# A nanobody against perlucin-like from Saccostrea cucullata

Target, perlucin-like: CSFISLSMYQNTCSQLHSKLAEPMTIEEARFLISYSHTLGHSYWLGISDHVLEGRWEYSSTQTAIKFDMFFPGQPTTGTSENCMIMWYPHGNEWGDEVCSYSYHFVCEQDQTGPANVIG

Starting nanobody (both chains numbered sequentially): QVQLQESGGGLVQAGGSLRLSCKASGIIFSLVRMTWYRQAPGKERELVALINILGITYTVDSVKGRFTISRDNVQNTVYLEMNNLKPEDTAVYYCNARDPELMEDYWGQGTQVTVSS

The predicted pose of the binder on its target:
């Protein structure tokens, strides 16, 4: 079963000393929306509600999101769409999607890295 | 603190046009998506159009081609240009901004649009 979809993308990112993007500040979220839209695709985020429907959690910390960038009417009802995506037709605002679908993804580097990450 | 003030509503004959405005204060306007909703008597509030921080627009099918949303980040104002108006467009039109930190919506008081035959 291919339902464990985000683990494959997380595994790819970890090979680069990175993790699937998890915007934990509004500034980071706005940056990712803008940047991903310029790239022209929909992108997975490291956020899911697999454990408890409706409780969206960052994959790395297993803590609930503190804010959202959902497009109006998102997330949709139901239990089949448990992974967070920046959806290109909606200007890369957030939506939920079936975790096993194939989309692009963004890796973000460890926050303890070089000063250029901190600014 | 956040205030949204709609204007530009009124009575117009079918086939006519109106331009709605919504001026925002108390938010960093360029950093929030702006949305127009409408509510007809006895119906639930429904999405009409939105424009995100990148200037990308979305309009619902029922008004696509007739309504155009735009924003002026200098004047902190979002506009809804409504053309070829139909009696079915009669509603109170509301401006909305969402606070992503509080995960809450801010609403204006609404402006009445009435389209007569």

All structures and binding effects described here come from computation, and none has been measured.

## Trial 1: Gly55Asp + Met103Arg

Predicted affinity rises with Gly55Asp + Met103Arg, and this design becomes the baseline. In the binder's CDR3 loop, Met103 lies against target Lys66, Phe67 and Asp68. Arginine still touches Phe67, forms a salt bridge with Asp68 and hydrogen-bonds to the backbone of target Ile65. Position 55, in CDR2, has no lasting contact either way. Elsewhere, binder Leu47 gains target Phe71 and binder Ile53 gains target Met69, while binder Leu31 loses target Arg30. The charge pairing may help, but neither replacement can be credited alone.

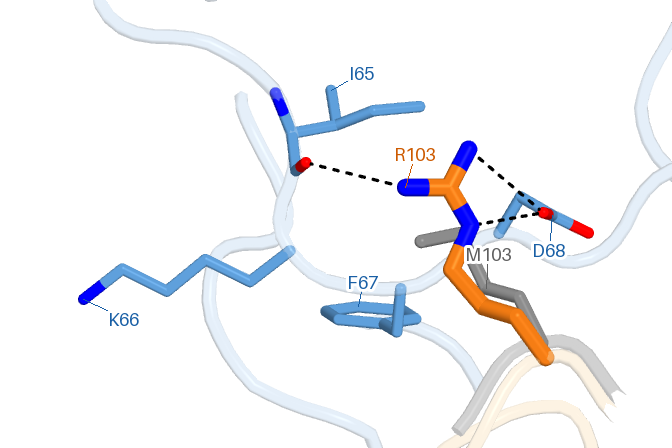
Met103Arg, with the old side chain gray, the new one orange, and target Ile65, Lys66, Phe67 and Asp68 blue. Here and below, any dashes link polar atoms that lie close in one sampled model; a bond that most other predictions lack is treated as absent in the text.

## Trial 2: Arg98Lys + Pro100Gln

Arg98Lys + Pro100Gln, both in CDR3, lowers predicted affinity, so the baseline stays. Lysine keeps the positive charge but loses Arg98's salt bridge to target Asp68, perhaps because it lacks arginine's reach and broad, flat tip. Gln100 retains proline's contact with target Met69 but gives up Ile26.

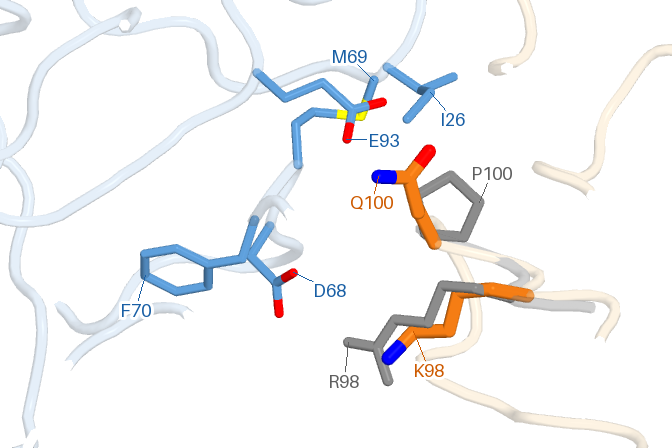
Arg98Lys + Pro100Gln near target Ile26, Asp68 and Met69.

## Trial 3: Tyr58Phe + Glu101Asp

With Tyr58Phe + Glu101Asp, predicted affinity falls and the pair is dropped. Tyr58 in CDR2 rests against target Phe71 and His90; without its hydroxyl, the ring keeps only Phe71. In CDR3, Asp101 settles against target Ile26, which glutamate only grazes. Losing His90 is a plausible cost, though the two effects are not separated.

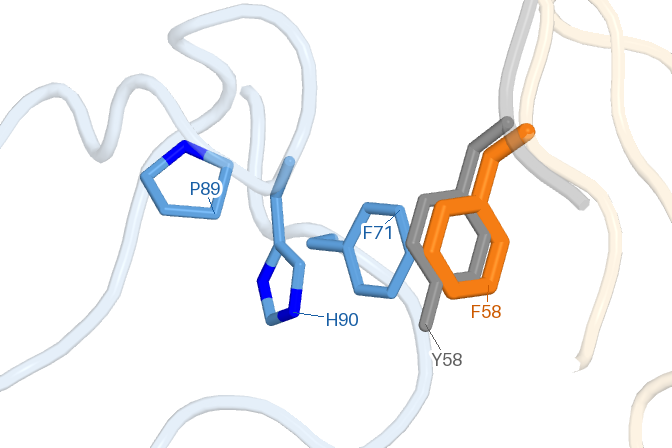
Tyr58Phe beside target Phe71, Pro89 and His90.

## Trial 4: Ile53Lys + Glu101Lys

Ile53Lys + Glu101Lys sends predicted affinity sharply down, and neither is kept. The nanobody cannot be placed reliably, leaving only the old contacts as a guide. Ile53 in CDR2 sits against target Arg30 and Met69, while binder Glu101 skims a patch including target Lys66. Either lysine could therefore meet a repelling positive charge.

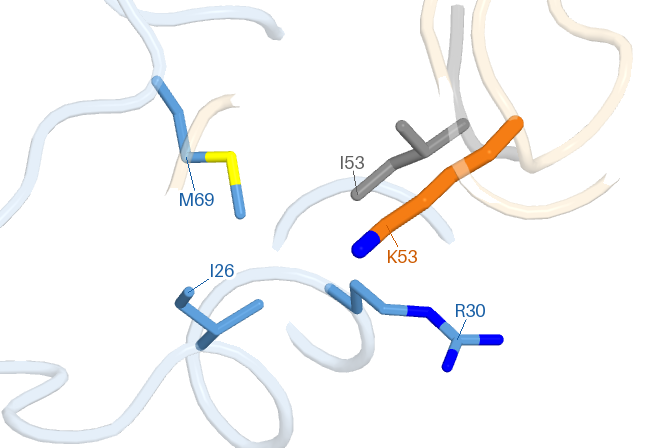
Ile53Lys with target Ile26, Arg30 and Met69.

## Trial 5: Ser30Tyr + Pro100Trp

Under Ser30Tyr + Pro100Trp, predicted affinity falls, leaving the baseline in place. In CDR1, tyrosine loses serine's faint touch on target Arg30. Trp100 keeps target Ile26 and Met69 and spreads onto Asp68, Phe70 and Glu93, while binder Leu54 loses target Arg30. The large ring may disturb the fit elsewhere: touching more of the target need not improve a design.

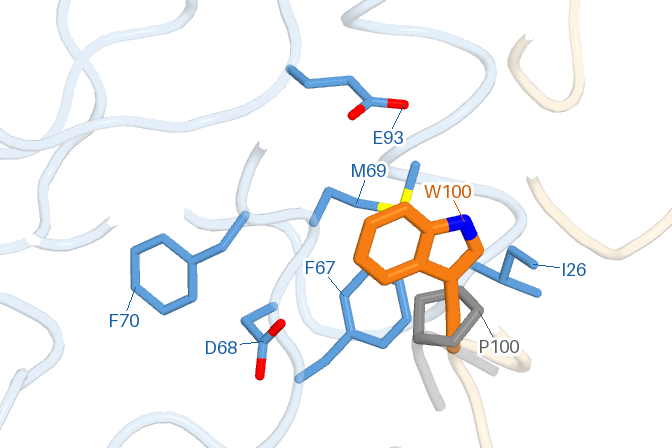
Pro100Trp among target Ile26, Asp68, Met69, Phe70 and Glu93.

## Trial 6: Leu50Met + Leu54Val

The CDR2 pair Leu50Met + Leu54Val raises predicted affinity and joins the baseline. Met50 keeps target Phe71 and trades Pro72 for Glu93. The smaller Val54 holds target Arg30 and Ser34 but releases target Ile33. Binder Asn52 now hydrogen-bonds to target Glu93, and framework Leu47 picks up target Pro72. The benefit may thus come partly from how the neighbours settle.

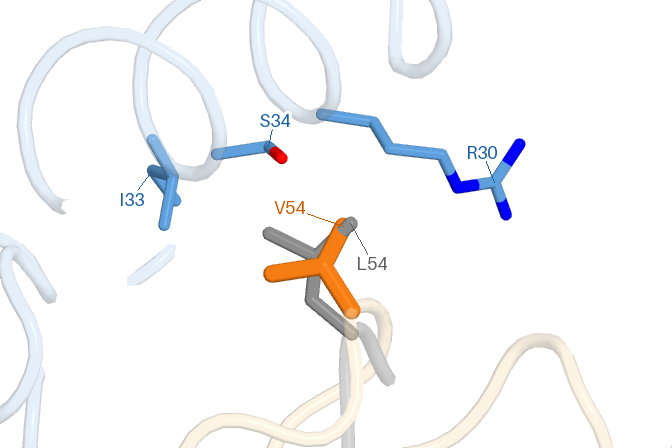
Leu54Val beside target Arg30, Ile33 and Ser34.

## Trial 7: Ile53Met + Pro100Leu

Predicted affinity falls with Ile53Met + Pro100Leu, and both are set aside. Met53 adds target Ile26 to its existing partners, Arg30 and Met69. Leu100 keeps Met69 but loses Ile26, along with the backbone-to-backbone hydrogen bond that joins Pro100 to target Asp68 in the baseline. Proline restricts its own backbone, which may help present that bond.

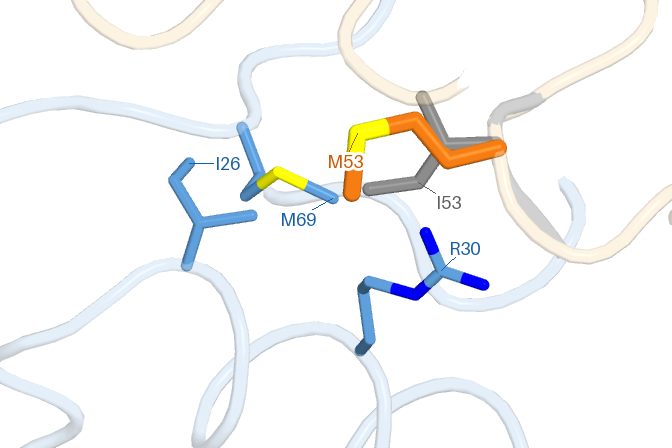
Ile53Met near target Ile26, Arg30 and Met69.

## Trial 8: Ile56Leu + Glu101Val

Ile56Leu + Glu101Val lowers predicted affinity and is not carried forward. In CDR2, Leu56 meets target His37 and Gly91 just as isoleucine does, and Val101 makes firmer contact with target Ile26 than glutamate does. These contacts do not explain the fall.

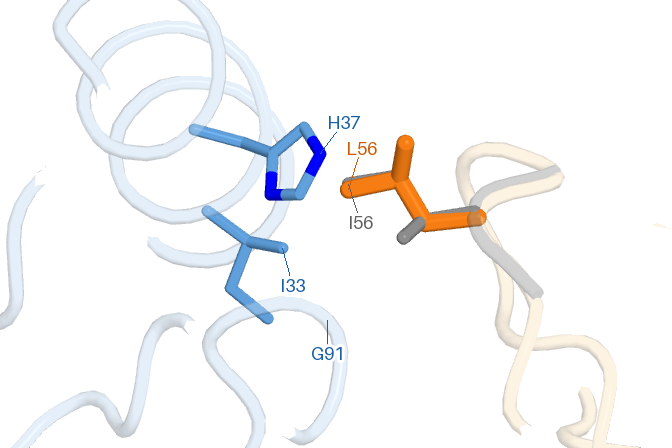
Ile56Leu with target Ile33, His37 and Gly91.

## Trial 9: Asp55Gly + Arg103Met

Asp55Gly + Arg103Met, which reverses the first trial, leaves predicted affinity about level; the baseline retains Asp55 and Arg103. Position 55 still has no stable partner. Met103 gives up the salt bridge but lies against target Phe67 and Asp68, and binder Met50 gains target Pro72. The bridge from position 103 therefore seems dispensable here, suggesting that a replacement's value depends on the rest of the design.

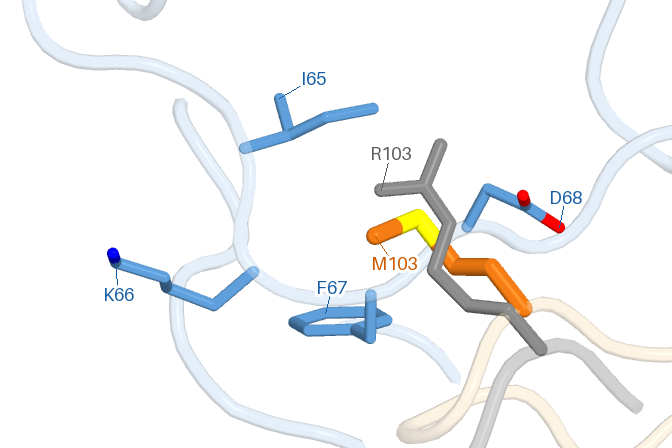
Arg103Met alongside target Ile65, Lys66, Phe67 and Asp68.

## Trial 10: Leu31Asp + Pro100Phe

With Leu31Asp + Pro100Phe, predicted affinity hardly moves and the baseline stands. Leu31 in CDR1 only brushes target Arg30, whereas aspartate forms a salt bridge with it and touches target Ile26. Phe100 lies on target Phe67 and Met69, without proline's Ile26 contact or backbone bond. Binder Asn52 also loses its hydrogen bond to target Glu93. Gains and losses may roughly cancel.

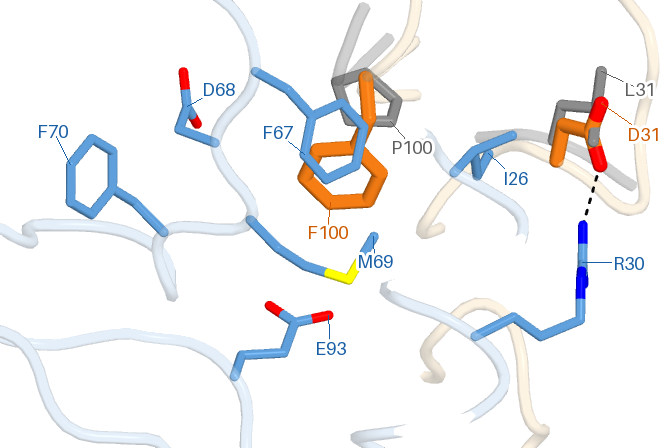
Leu31Asp + Pro100Phe near target Ile26, Arg30, Phe67 and Met69.

## Trial 11: Asn52Thr + Ile56Val

Asn52Thr + Ile56Val brings a steep fall in predicted affinity and is discarded. Thr52 still touches target Glu93 but no longer hydrogen-bonds to it, and Val56 keeps target His37 and Gly91. Threonine's shorter reach may matter, yet the same bond disappears in trial 10 without a net penalty, so its loss is an incomplete explanation.

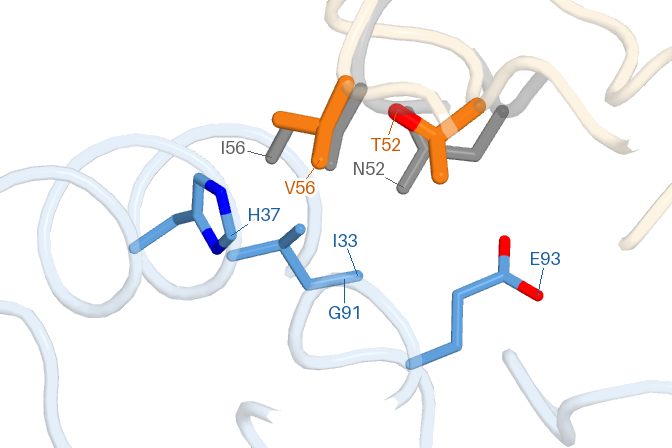
Asn52Thr + Ile56Val with target Ile33, His37, Gly91 and Glu93.

## Trial 12: Arg33Thr + Asn52Arg

Predicted affinity falls far below the baseline with Arg33Thr + Asn52Arg, so neither is adopted. No dependable bound arrangement emerges. In the baseline, Arg33 of CDR1 forms a salt bridge with target Glu93, hydrogen-bonds to the Phe70 backbone and leans on Pro72. Binder Asn52 also bonds to Glu93. An arginine at 52 apparently cannot stand in for this network, although the net charge is preserved.

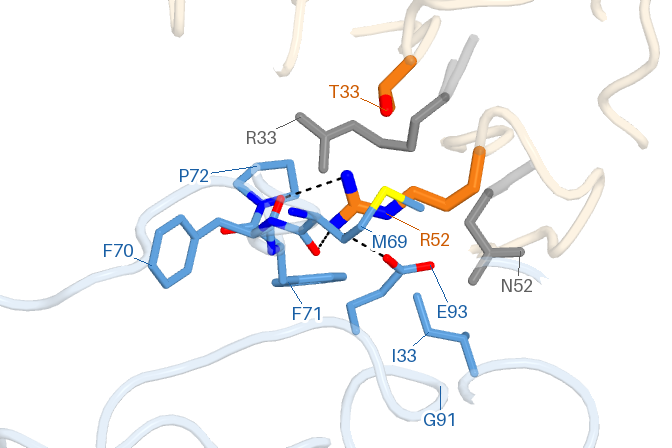
Arg33Thr + Asn52Arg around target Phe70, Pro72 and Glu93.

## Trial 13: Met50Leu + Val54Asp

After Met50Leu + Val54Asp, predicted affinity falls steeply and the baseline is retained. Leu50 keeps target Phe71 and swaps Glu93 back for Pro72. Asp54 forms a salt bridge with target Arg30 but leaves Ser34. Binder Leu47, Asn52 and Ile53 lose their packing against target Pro72, Glu93 and Met69, respectively. The new bridge may not repay those losses and the cost of stripping water from aspartate.

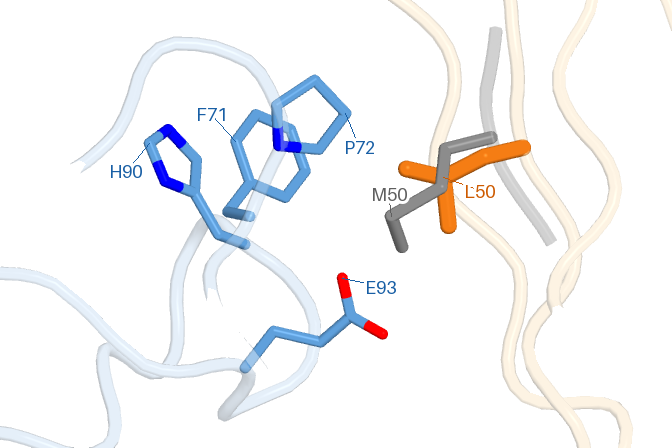
Met50Leu near target Phe71, Pro72, His90 and Glu93.

## Trial 14: Met50Phe + Arg98Asn

Met50Phe + Arg98Asn reduces predicted affinity, and the pair is left behind. Phe50 keeps target Phe71 and Glu93 and adds Pro72, while binder Arg33 exchanges Pro72 for target Met69. The short, neutral Asn98 loses the salt bridge to target Asp68. As in trial 2, a fall accompanies that loss, suggesting that the bridge matters.

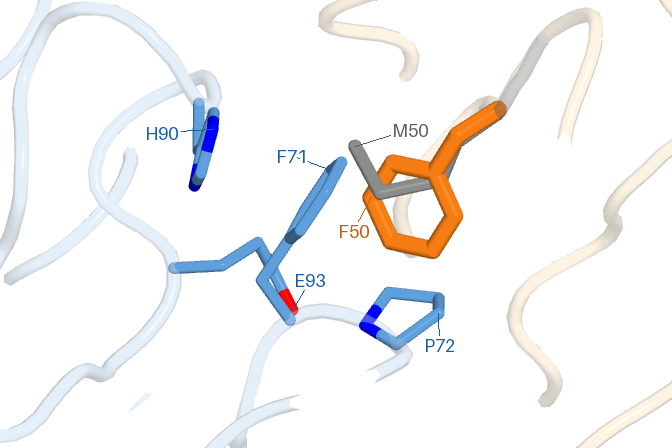
Met50Phe beside target Phe71, Pro72, His90 and Glu93.

## Trial 15: Thr35Trp + Pro100Val

A large fall in predicted affinity follows Thr35Trp + Pro100Val, and the baseline holds. Thr35 in CDR1 scarcely reaches target Pro72. Tryptophan rests against it, and binder Arg33 shifts from Pro72 to target Met69, possibly through crowding. Val100 keeps target Ile26 and Met69 and adds Phe67, but loses the backbone bond to Asp68.

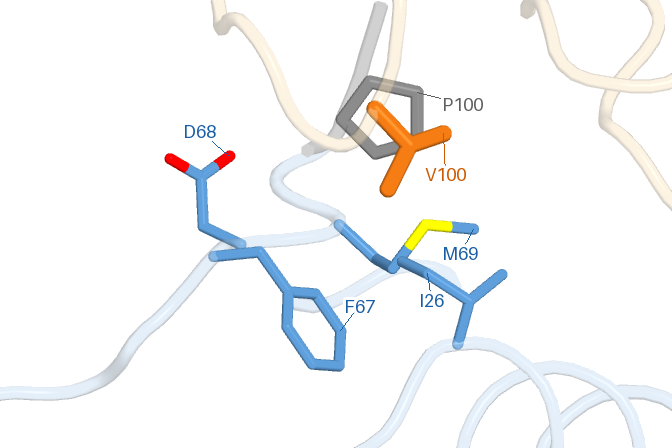
Pro100Val with target Ile26, Phe67, Asp68 and Met69.

## Trial 16: Thr35Lys + Pro100Glu

With Thr35Lys + Pro100Glu, predicted affinity falls sharply, and neither is kept. The modelled complex is too uncertain to read new contacts. Judging from the old ones, Glu100 would bring negative charge near target Asp68 and the nonpolar Ile26 and Met69, while Lys35 would put a long, charged chain near target Pro72.

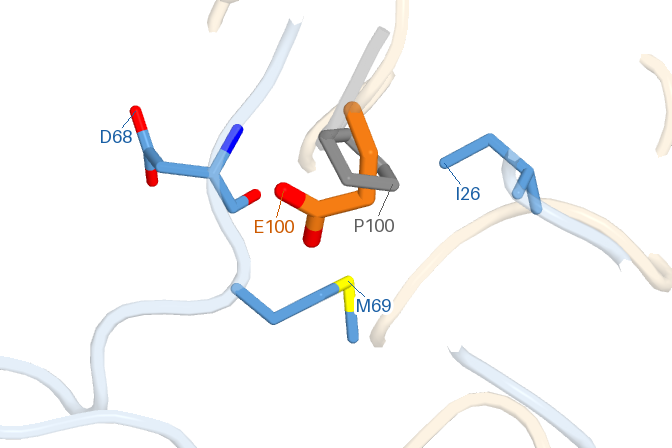
Pro100Glu near target Ile26, Asp68 and Met69.

## The final design

The best design is the baseline from trial 6, carrying Leu50Met + Leu54Val + Gly55Asp + Met103Arg. Its predicted affinity is far above that of the start, and its interface is modelled with moderate confidence.

Final sequence: QVQLQESGGGLVQAGGSLRLSCKASGIIFSLVRMTWYRQAPGKERELVAMINIVDITYTVDSVKGRFTISRDNVQNTVYLEMNNLKPEDTAVYYCNARDPELREDYWGQGTQVTVSS

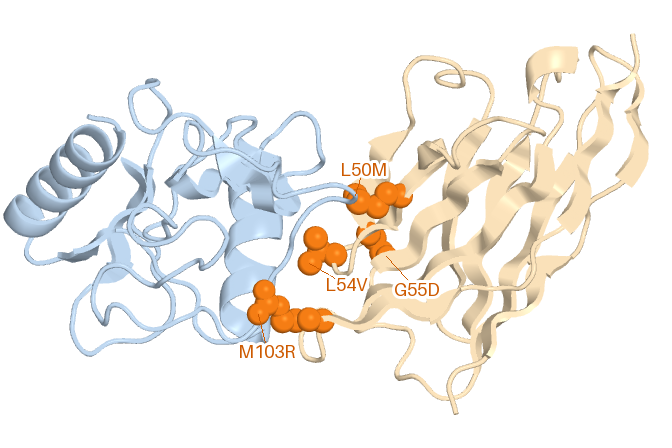
The whole final complex, with the target pale blue, the binder pale orange and side chains that differ from the start as orange spheres.

## What this target wants from a binder

Because the replacements come in pairs, preferences at single positions are inferences. The predictions favor well-placed partners for the target's acidic residues: binder Arg33 and Asn52 for Glu93, and binder Arg98 for Asp68. Binder position 103 appears to accept either arginine or methionine.

Around these polar contacts, they favor mostly nonpolar packing. Binder Leu47, Met50 and Tyr58 gather on target Phe71, with the tyrosine also reaching His90. Binder Ile53, Val54 and Ile56 supply modest aliphatic side chains along the target's helical Arg30, Ser34 and His37. Binder Pro100 fits against target Ile26 and Met69, and no design that replaces it comes out ahead.

The predictions argue against adding charge at binder positions 53, 54 or 100, putting bulky or charged residues at 35, and trading away Arg33, Asn52 or Arg98. Even conservative replacements can be costly, and an extra contact or salt bridge does not by itself raise predicted affinity.